Student: The target is a PD-(D/E)XK nuclease domain-containing protein from Kyanoviridae.

Target sequence: MATHASRNTDQTGKHFEYFCEHLLSLCGHNVDEQVNVGLRPTGGAHNTDLIVDEEIIISLKYQDVAGTAEEKIPYEQMCLQHACETYGYKKAYILLAGPGWKHDDSYREGVFSQWMNTPDVVVINFDEFLDTFDLWNCFLSEVM

Starting minibinder: MSVSERIKDLKEKLKDASGKEAFEIVKNSGFGSPSELVNEVIQYYEDNPEEFDEFLEILFNAFR

This is the structural model for those sequences.
Amino acid sequence: MATHASRNTDQTGKHFEYFCEHLLSLCGHNVDEQVNVGLRPTGGAHNTDLIVDEEIIISLKYQDVAGTAEEKIPYEQMCLQHACETYGYKKAYILLAGPGWKHDDSYREGVFSQWMNTPDVVVINFDEFLDTFDLWNCFLSEVM
Amino acid sequence: MSVSERIKDLKEKLKDASGKEAFEIVKNSGFGSPSELVNEVIQYYEDNPEEFDEFLEILFNAFR
């Protein structure tokens, strides 16, 4: 019986980050990866995946299979709002990707907004990411 | 074709493609959306970061 070798489950997230960074860079954005933006409200270090054009935070959440990651979305929304207010970033996005999300439509539609005030944080999917940063011309745009 | 076969076919077709040709190859690849394509490629190369990087180089060069 063949056994599956021990897997690094972080590899799909790293691949997604690499893809997003390169696509943004190809389209002319300045991108910094794995940036410490400051402190969370709780005092711990807040490390983020991407900073775009020195002013926009993107938190990447790639999920292969359903797990506990869904409970982390509202926490990250609040921490990113804190970062925008405290450290001067203009906007933050939580980019949800991968087949493992069960409630991503709800998060993108603002299911928590009646209990949280995070006006500078938007939850998006990959298609919305392409629209937000005008990336269609570089990846799947119609020929100009 | 299976997902793995479509990814291999896409990679081979893109090696010599550019511009309009590259768009048609991706459009006809059988993936229903940019999100589906990205997800399937990431999962296919999960354990092989060097081949993932090679695929991305081929893909982005074709659209350059």

Tutor: Every structure and binding effect we discuss is computed, not measured.

Student: What outcome would you anticipate from p.Asp53Pro in the binder?

Tutor: A predicted decline, so the start remains the parent, the best design so far. Proline still rests against target Tyr18, but binder Tyr45 loses its backbone hydrogen bond to target His15. Lacking an amide hydrogen, proline may unsettle the binder's fourth helix.

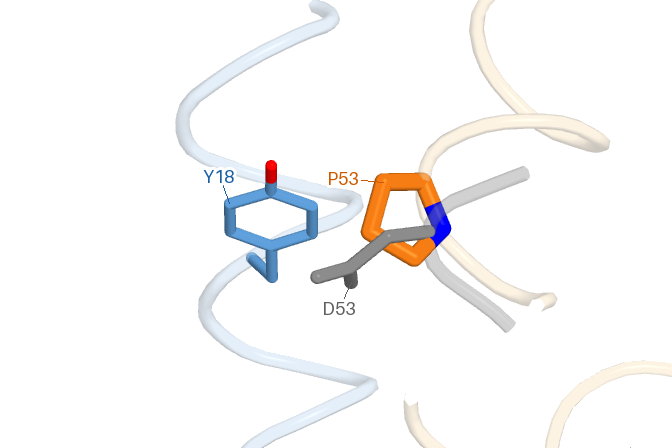
The p.Asp53Pro edit beside target Tyr18, with the old side chain gray, the new one orange and target residues blue. In every panel, a dashed line is a polar contact in that particular model; the discussion ignores those that don't recur across predictions.

Student: Tighter or looser after p.Ile42Pro/p.Leu56Asp?

Tutor: Far looser in the prediction, with no reliable pose. In the parent, Ile42 nestles among target Thr12, His15, Phe16 and Tyr62, while Leu56 meets target Tyr18 and Phe19. A proline within the third helix or a charge against aromatic rings could each be responsible.

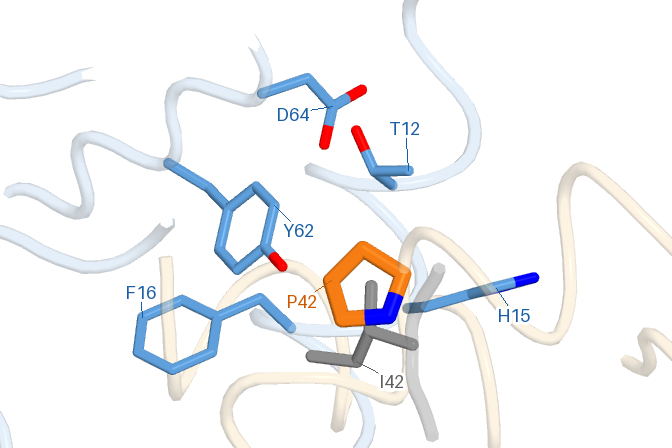
The p.Ile42Pro edit overlaid on the parent's pose, with target Thr12, His15, Phe16 and Tyr62.

Student: Evaluate the effect of p.Ile42Glu/p.Leu59Tyr on affinity.

Tutor: Predicted affinity falls sharply, and the binder cannot be placed with confidence. Glutamate probably pays to shed water in Ile42's partly aromatic niche, while tyrosine may crowd the spot where Leu59 meets target Phe139. Their effects cannot be separated.

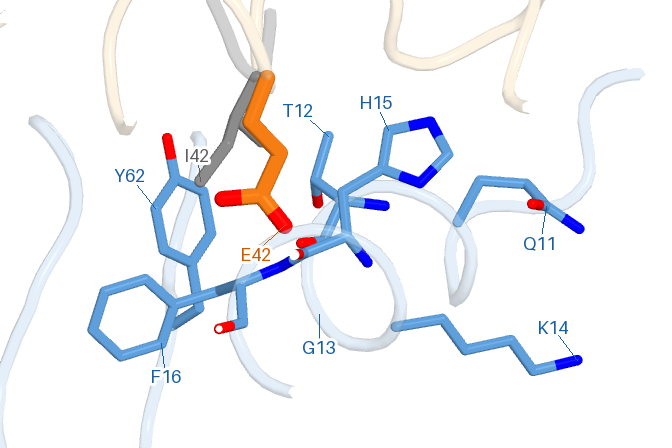
The p.Ile42Glu edit overlaid on the parent's pose, near target Thr12, His15, Phe16 and Tyr62.

Student: Does p.Glu46Leu/p.Phe52Met weaken or strengthen the grip?

Tutor: It greatly weakens the modelled grip, leaving the pose uncertain. The parent's Glu46, in a loop, forms a salt bridge with target Arg7, although it also lies near negatively charged target Asp64. Binder Phe52 lies against target His15 and Tyr18. Losing either the bridge or the flat ring might matter.

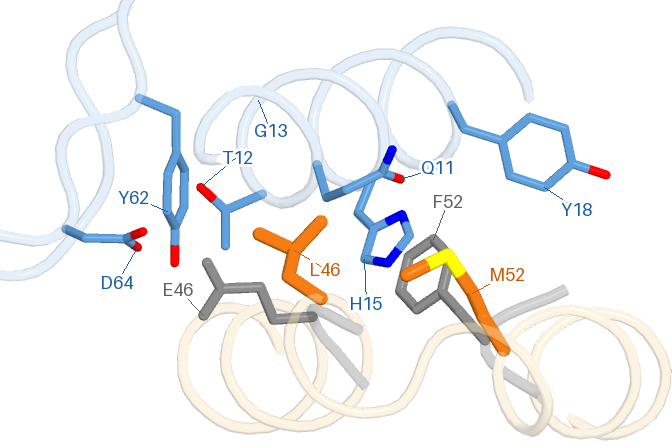
The p.Glu46Leu/p.Phe52Met edits overlaid on the parent's pose, with target Thr12, His15, Tyr18 and Asp64.

Student: What would you expect from p.Phe52Tyr?

Tutor: A predicted improvement, making this the parent. The ring keeps its contacts with target His15 and Tyr18, and the added hydroxyl can hydrogen-bond to the His15 backbone, a plausible source of the gain. Binder Asn39 also moves its hydrogen bond from target Gly98 to target Tyr62.

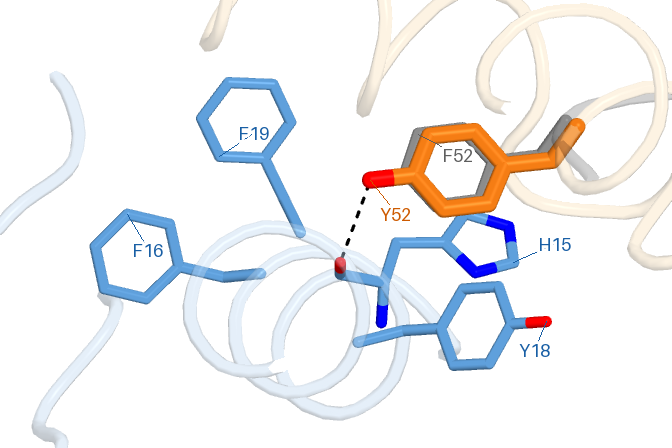
The p.Phe52Tyr edit among target His15, Phe16, Tyr18 and Phe19.

Student: Is binding tighter or looser with p.Glu46Asp/p.Phe60Leu?

Tutor: Much looser, as computed, without a dependable pose. Aspartate keeps the negative charge near target Asp64 on a shorter arm. Leucine may underfill the patch that Phe60 covers, formed by target Phe19, His22, Leu23 and Leu26. Even conservative edits can be costly together.

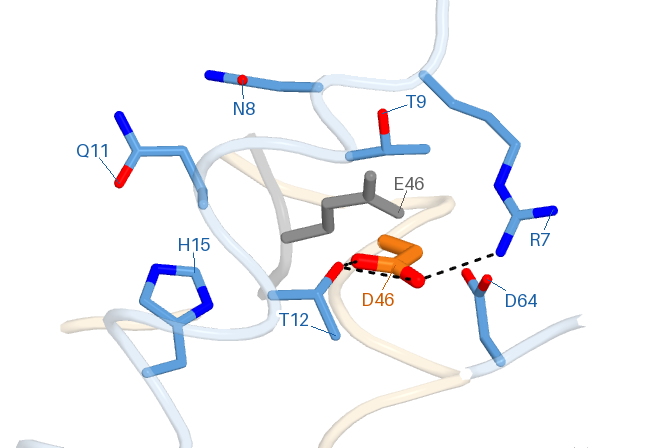
The p.Glu46Asp edit near target Arg7, Thr12, His15 and Asp64.

Student: How does p.Asn28Asp/p.Tyr52Phe affect affinity?

Tutor: Predicted affinity decreases. Binder position 28 has no lasting contact with the target in either form. Phe52 touches target His15, Tyr18 and Phe19 but gives up the hydrogen bond. That fits the hydroxyl being useful, though Asp28 could contribute to the decline.

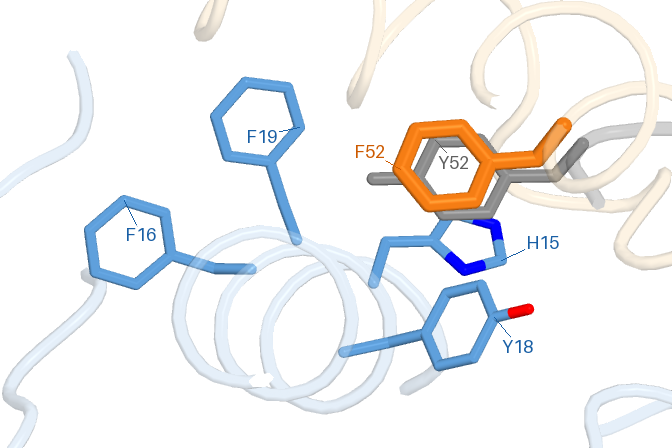
The p.Tyr52Phe edit with target His15, Phe16, Tyr18 and Phe19.

Student: Is the grip weaker or stronger with p.Tyr52Ala/p.Leu56Ala?

Tutor: Far weaker in the model, and no convincing arrangement emerges. Alanine suits a helix, but methyl groups probably cannot replace the surface that Tyr52 and Leu56 present to target His15, Tyr18 and Phe19.

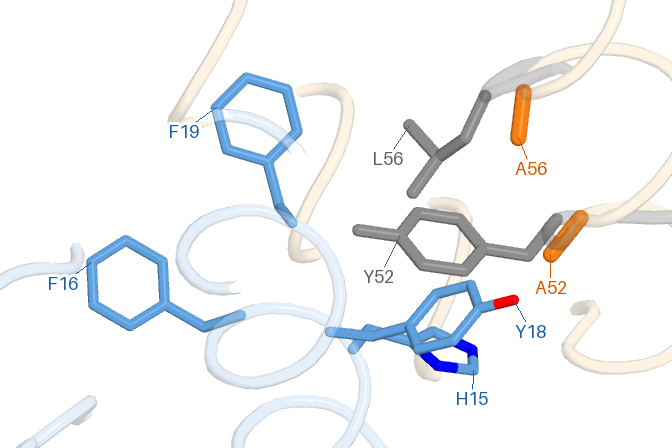
The p.Tyr52Ala/p.Leu56Ala edits overlaid on the parent's pose, with target His15, Tyr18 and Phe19.

Student: What do you anticipate for p.Tyr45Val/p.Asp53Asn?

Tutor: A large predicted decline, with the binder's placement unresolved. In the parent, Tyr45 makes a backbone hydrogen bond to target His15, and Asp53 touches target Tyr18. Valine is less comfortable in helices and might shift the end of the third, but these contacts do not settle the cause.

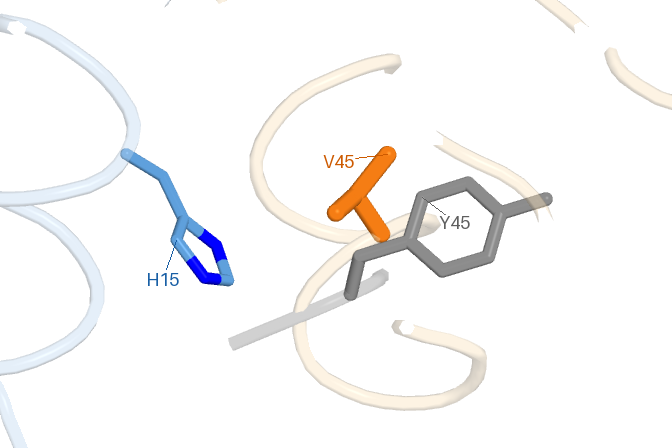
The p.Tyr45Val edit beside target His15.

Student: Tighter or looser after p.Phe23Lys/p.Leu56Val?

Tutor: Tighter, by prediction, and both edits carry forward. Phe23, in the binder's second helix, lies against target Phe139, Leu140 and Glu142, whereas lysine only grazes that region. Val56 retains target Tyr18 and Phe19. Binder Val26, Pro34 and Leu37 now reach target Met144, so the target's tail may settle better, though neither edit can be credited alone.

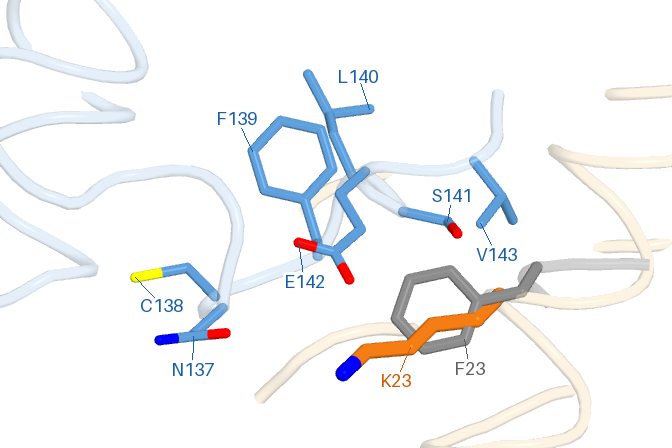
The p.Phe23Lys edit near target Asn137, Phe139, Leu140 and Glu142.

Student: Evaluate p.Ser35Tyr/p.Tyr52Ser.

Tutor: Computed affinity drops steeply, and there is no trustworthy pose. Ser52 has a hydroxyl, but lacks the reach and ring that tyrosine offers target His15 and Tyr18. Tyr35 might also be too bulky where serine touches target Phe126.

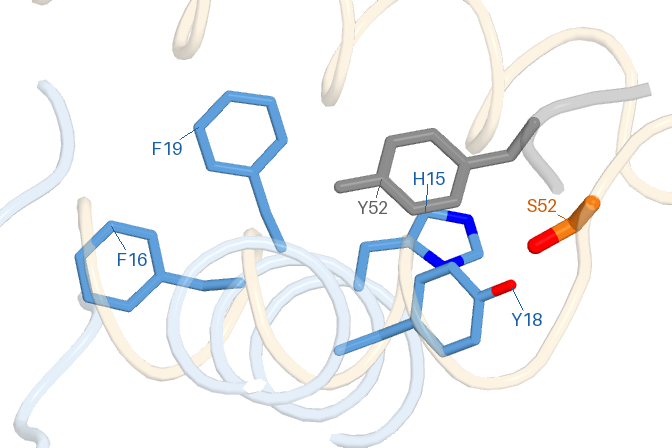
The p.Tyr52Ser edit overlaid on the parent's pose, with target His15, Phe16, Tyr18 and Phe19.

Student: Does p.Pro34Leu/p.Glu46Ala weaken or strengthen the hold?

Tutor: It strengthens the predicted hold and gives the new parent. Leu34, early in the third helix, keeps proline's contacts with target Phe126, Leu130 and Met144, and trades target Trp136 for Phe139 and Leu140. Ala46 only brushes the target but removes the like charge near target Asp64. Better hydrophobic filling, less repulsion or both could explain the gain.

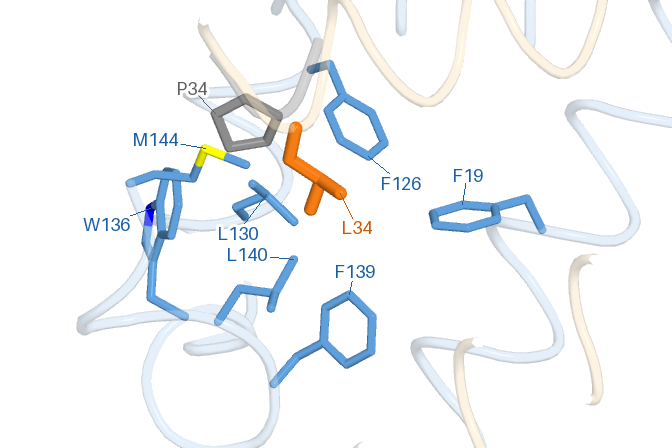
The p.Pro34Leu edit among target Phe126, Leu130, Trp136, Phe139, Leu140 and Met144.

Student: What outcome would you expect from p.Ala46Leu/p.Asp53Ile?

Tutor: A steep predicted decline. Leu46 gains packing against target Thr12 and His15 and a backbone hydrogen bond to the latter, while Ile53 still meets target Tyr18. Binder Ser35 loses touch with target Phe126, but the contacts hardly explain so large a drop.

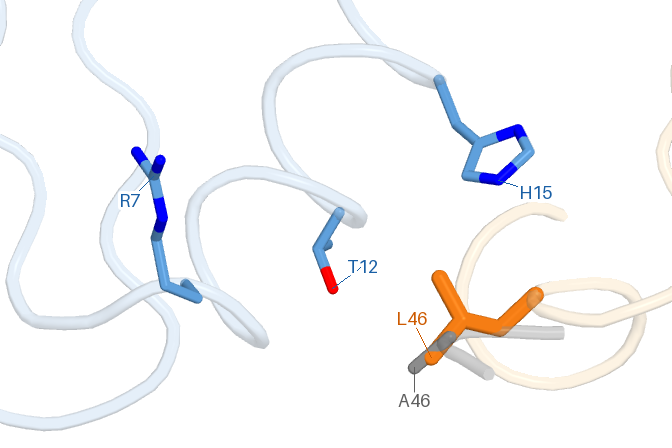
The p.Ala46Leu edit with target Arg7, Thr12 and His15.

Student: Looser or tighter with p.Phe60Asn?

Tutor: Far looser, according to the prediction. Phe60 spans target Phe19, His22, Leu23, Leu26 and Phe139, and asparagine retains only Leu26. This lone edit suggests that the largely hydrophobic patch needs a big nonpolar partner.

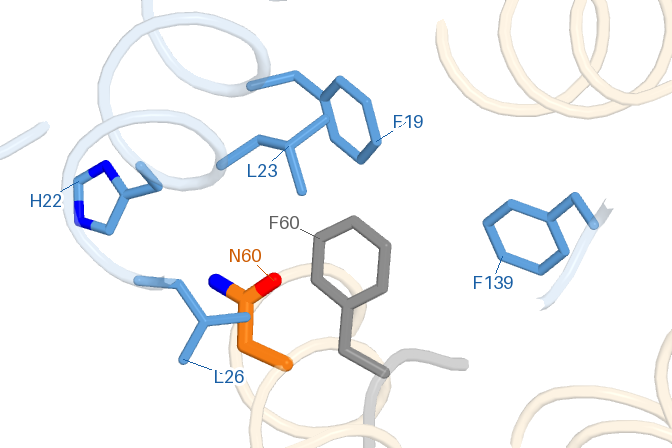
The p.Phe60Asn edit facing target Phe19, His22, Leu23, Leu26 and Phe139.

Student: What is the effect of p.Ala46Lys on affinity?

Tutor: There is no discernible predicted effect, so the parent keeps alanine. Lysine reaches target Thr12 and forms a salt bridge with target Asp64. The cost of shedding water and restraining a flexible side chain may cancel that attraction.

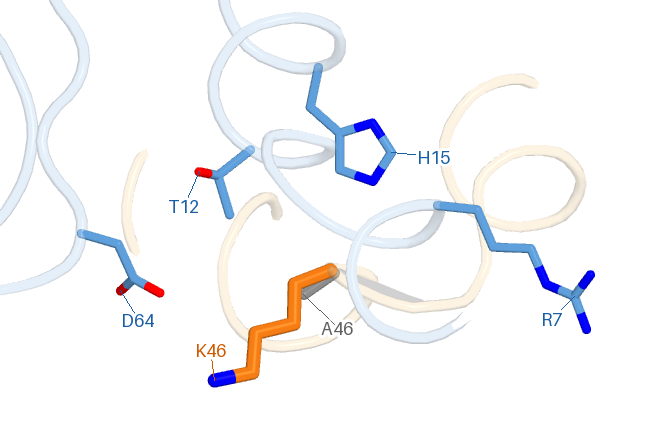
The p.Ala46Lys edit near target Arg7, Thr12, His15 and Asp64.

Student: Does p.Tyr52Trp/p.Arg64Leu weaken or strengthen the grip?

Tutor: It weakens the computed grip. Trp52 keeps the hydrogen bond to the backbone of target His15 but exchanges target Tyr18 for Phe19. At the binder's end, Leu64 rests on target Leu26, which arginine only skims. The larger ring may fit less well, though either edit could be responsible.

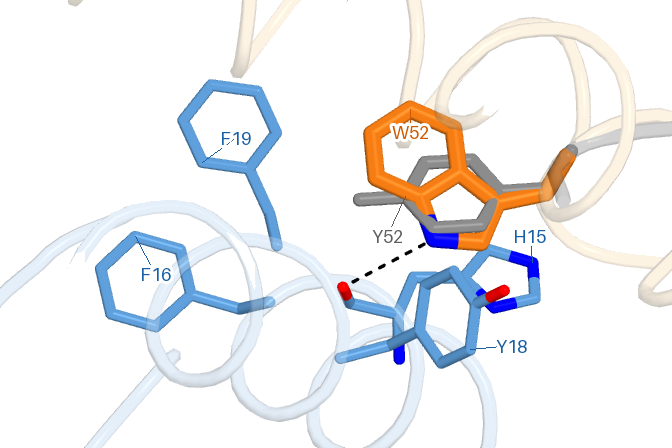
The p.Tyr52Trp edit among target His15, Phe16, Tyr18 and Phe19.

Student: What would you anticipate from p.Gly32Lys/p.Tyr52Lys?

Tutor: A large predicted decline, with no credible pose. Lys52 replaces the ring against target His15 and Tyr18 with a flexible, charged chain. Gly32 scarcely contacts target Met144, but its binder loop may depend on glycine's backbone freedom.

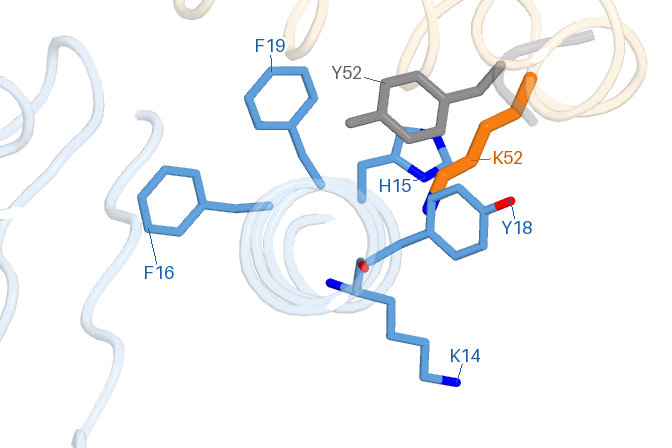
The p.Tyr52Lys edit overlaid on the parent's pose, near target Lys14, His15, Tyr18 and Phe19.

Student: Tighter or looser after p.Ser35Lys/p.Asn39Asp?

Tutor: Tighter in the model, and both edits are kept. Lys35 lies against target Phe126, as serine does. Asn39 only grazes target Tyr62 and Gly98 in this parent, whereas Asp39 hydrogen-bonds to Tyr62 and touches target Pro99. Binder Gln43 loses its hydrogen bonds to target Tyr62 and Asp64. A carboxylate may be the better partner for the tyrosine hydroxyl, but its share is not isolated.

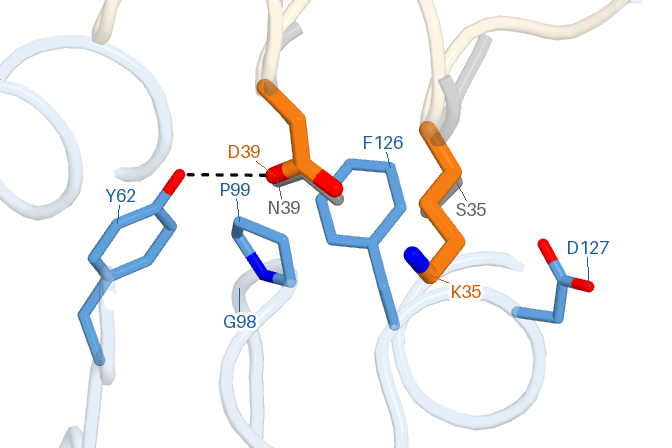
The p.Ser35Lys/p.Asn39Asp edits with target Tyr62, Gly98, Pro99, Phe126 and Asp127.

Student: Which design is best overall?

Tutor: That last one, carrying p.Phe23Lys/p.Pro34Leu/p.Ser35Lys/p.Asn39Asp/p.Glu46Ala/p.Phe52Tyr/p.Leu56Val. Its predicted binding is far better than the start's, and its interface is modelled with confidence.

Final sequence: MSVSERIKDLKEKLKDASGKEAKEIVKNSGFGSLKELVDEVIQYYADNPEEYDEFVEILFNAFR

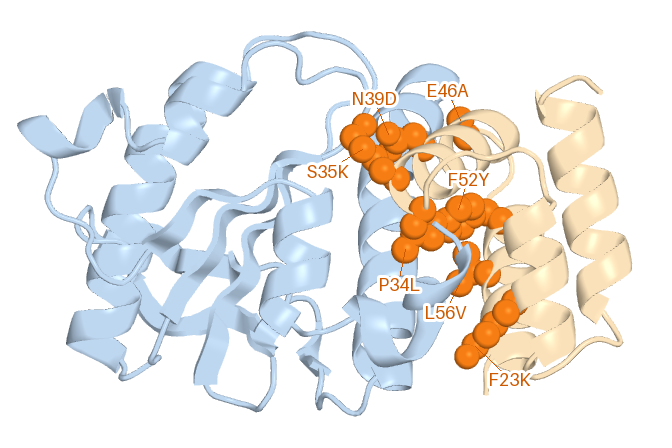
The whole final complex, with the target pale blue, the binder pale orange and side chains that differ from the start as orange spheres.

Student: What does this target want from a binder?

Tutor: The predictions favor a nonpolar face built mainly from the binder's third and fourth helices. Binder Leu34 and Val38 cover target Phe19 and Phe126, Ile42 sits by target His15, Phe16 and Tyr62, and Val56 meets target Tyr18 and His22. Binder Leu59 and Phe63 contact target Phe139.

Single edits give the clearest evidence: tyrosine at binder position 52, pairing a ring with a hydrogen bond to target His15, and a large hydrophobic side chain at 60, over target Phe19, Leu23 and Leu26. Paired edits also support leucine at 34 and aspartate at 39, facing target Tyr62. Alanine and lysine serve about equally at 46.

The predictions disfavor proline at binder position 53 and asparagine at 60. Less certainly, since these edits come in pairs, they argue against proline or glutamate at 42, aspartate at 56, leucine at 46 and losing the ring at 52. An added contact or salt bridge does not by itself ensure better predicted binding.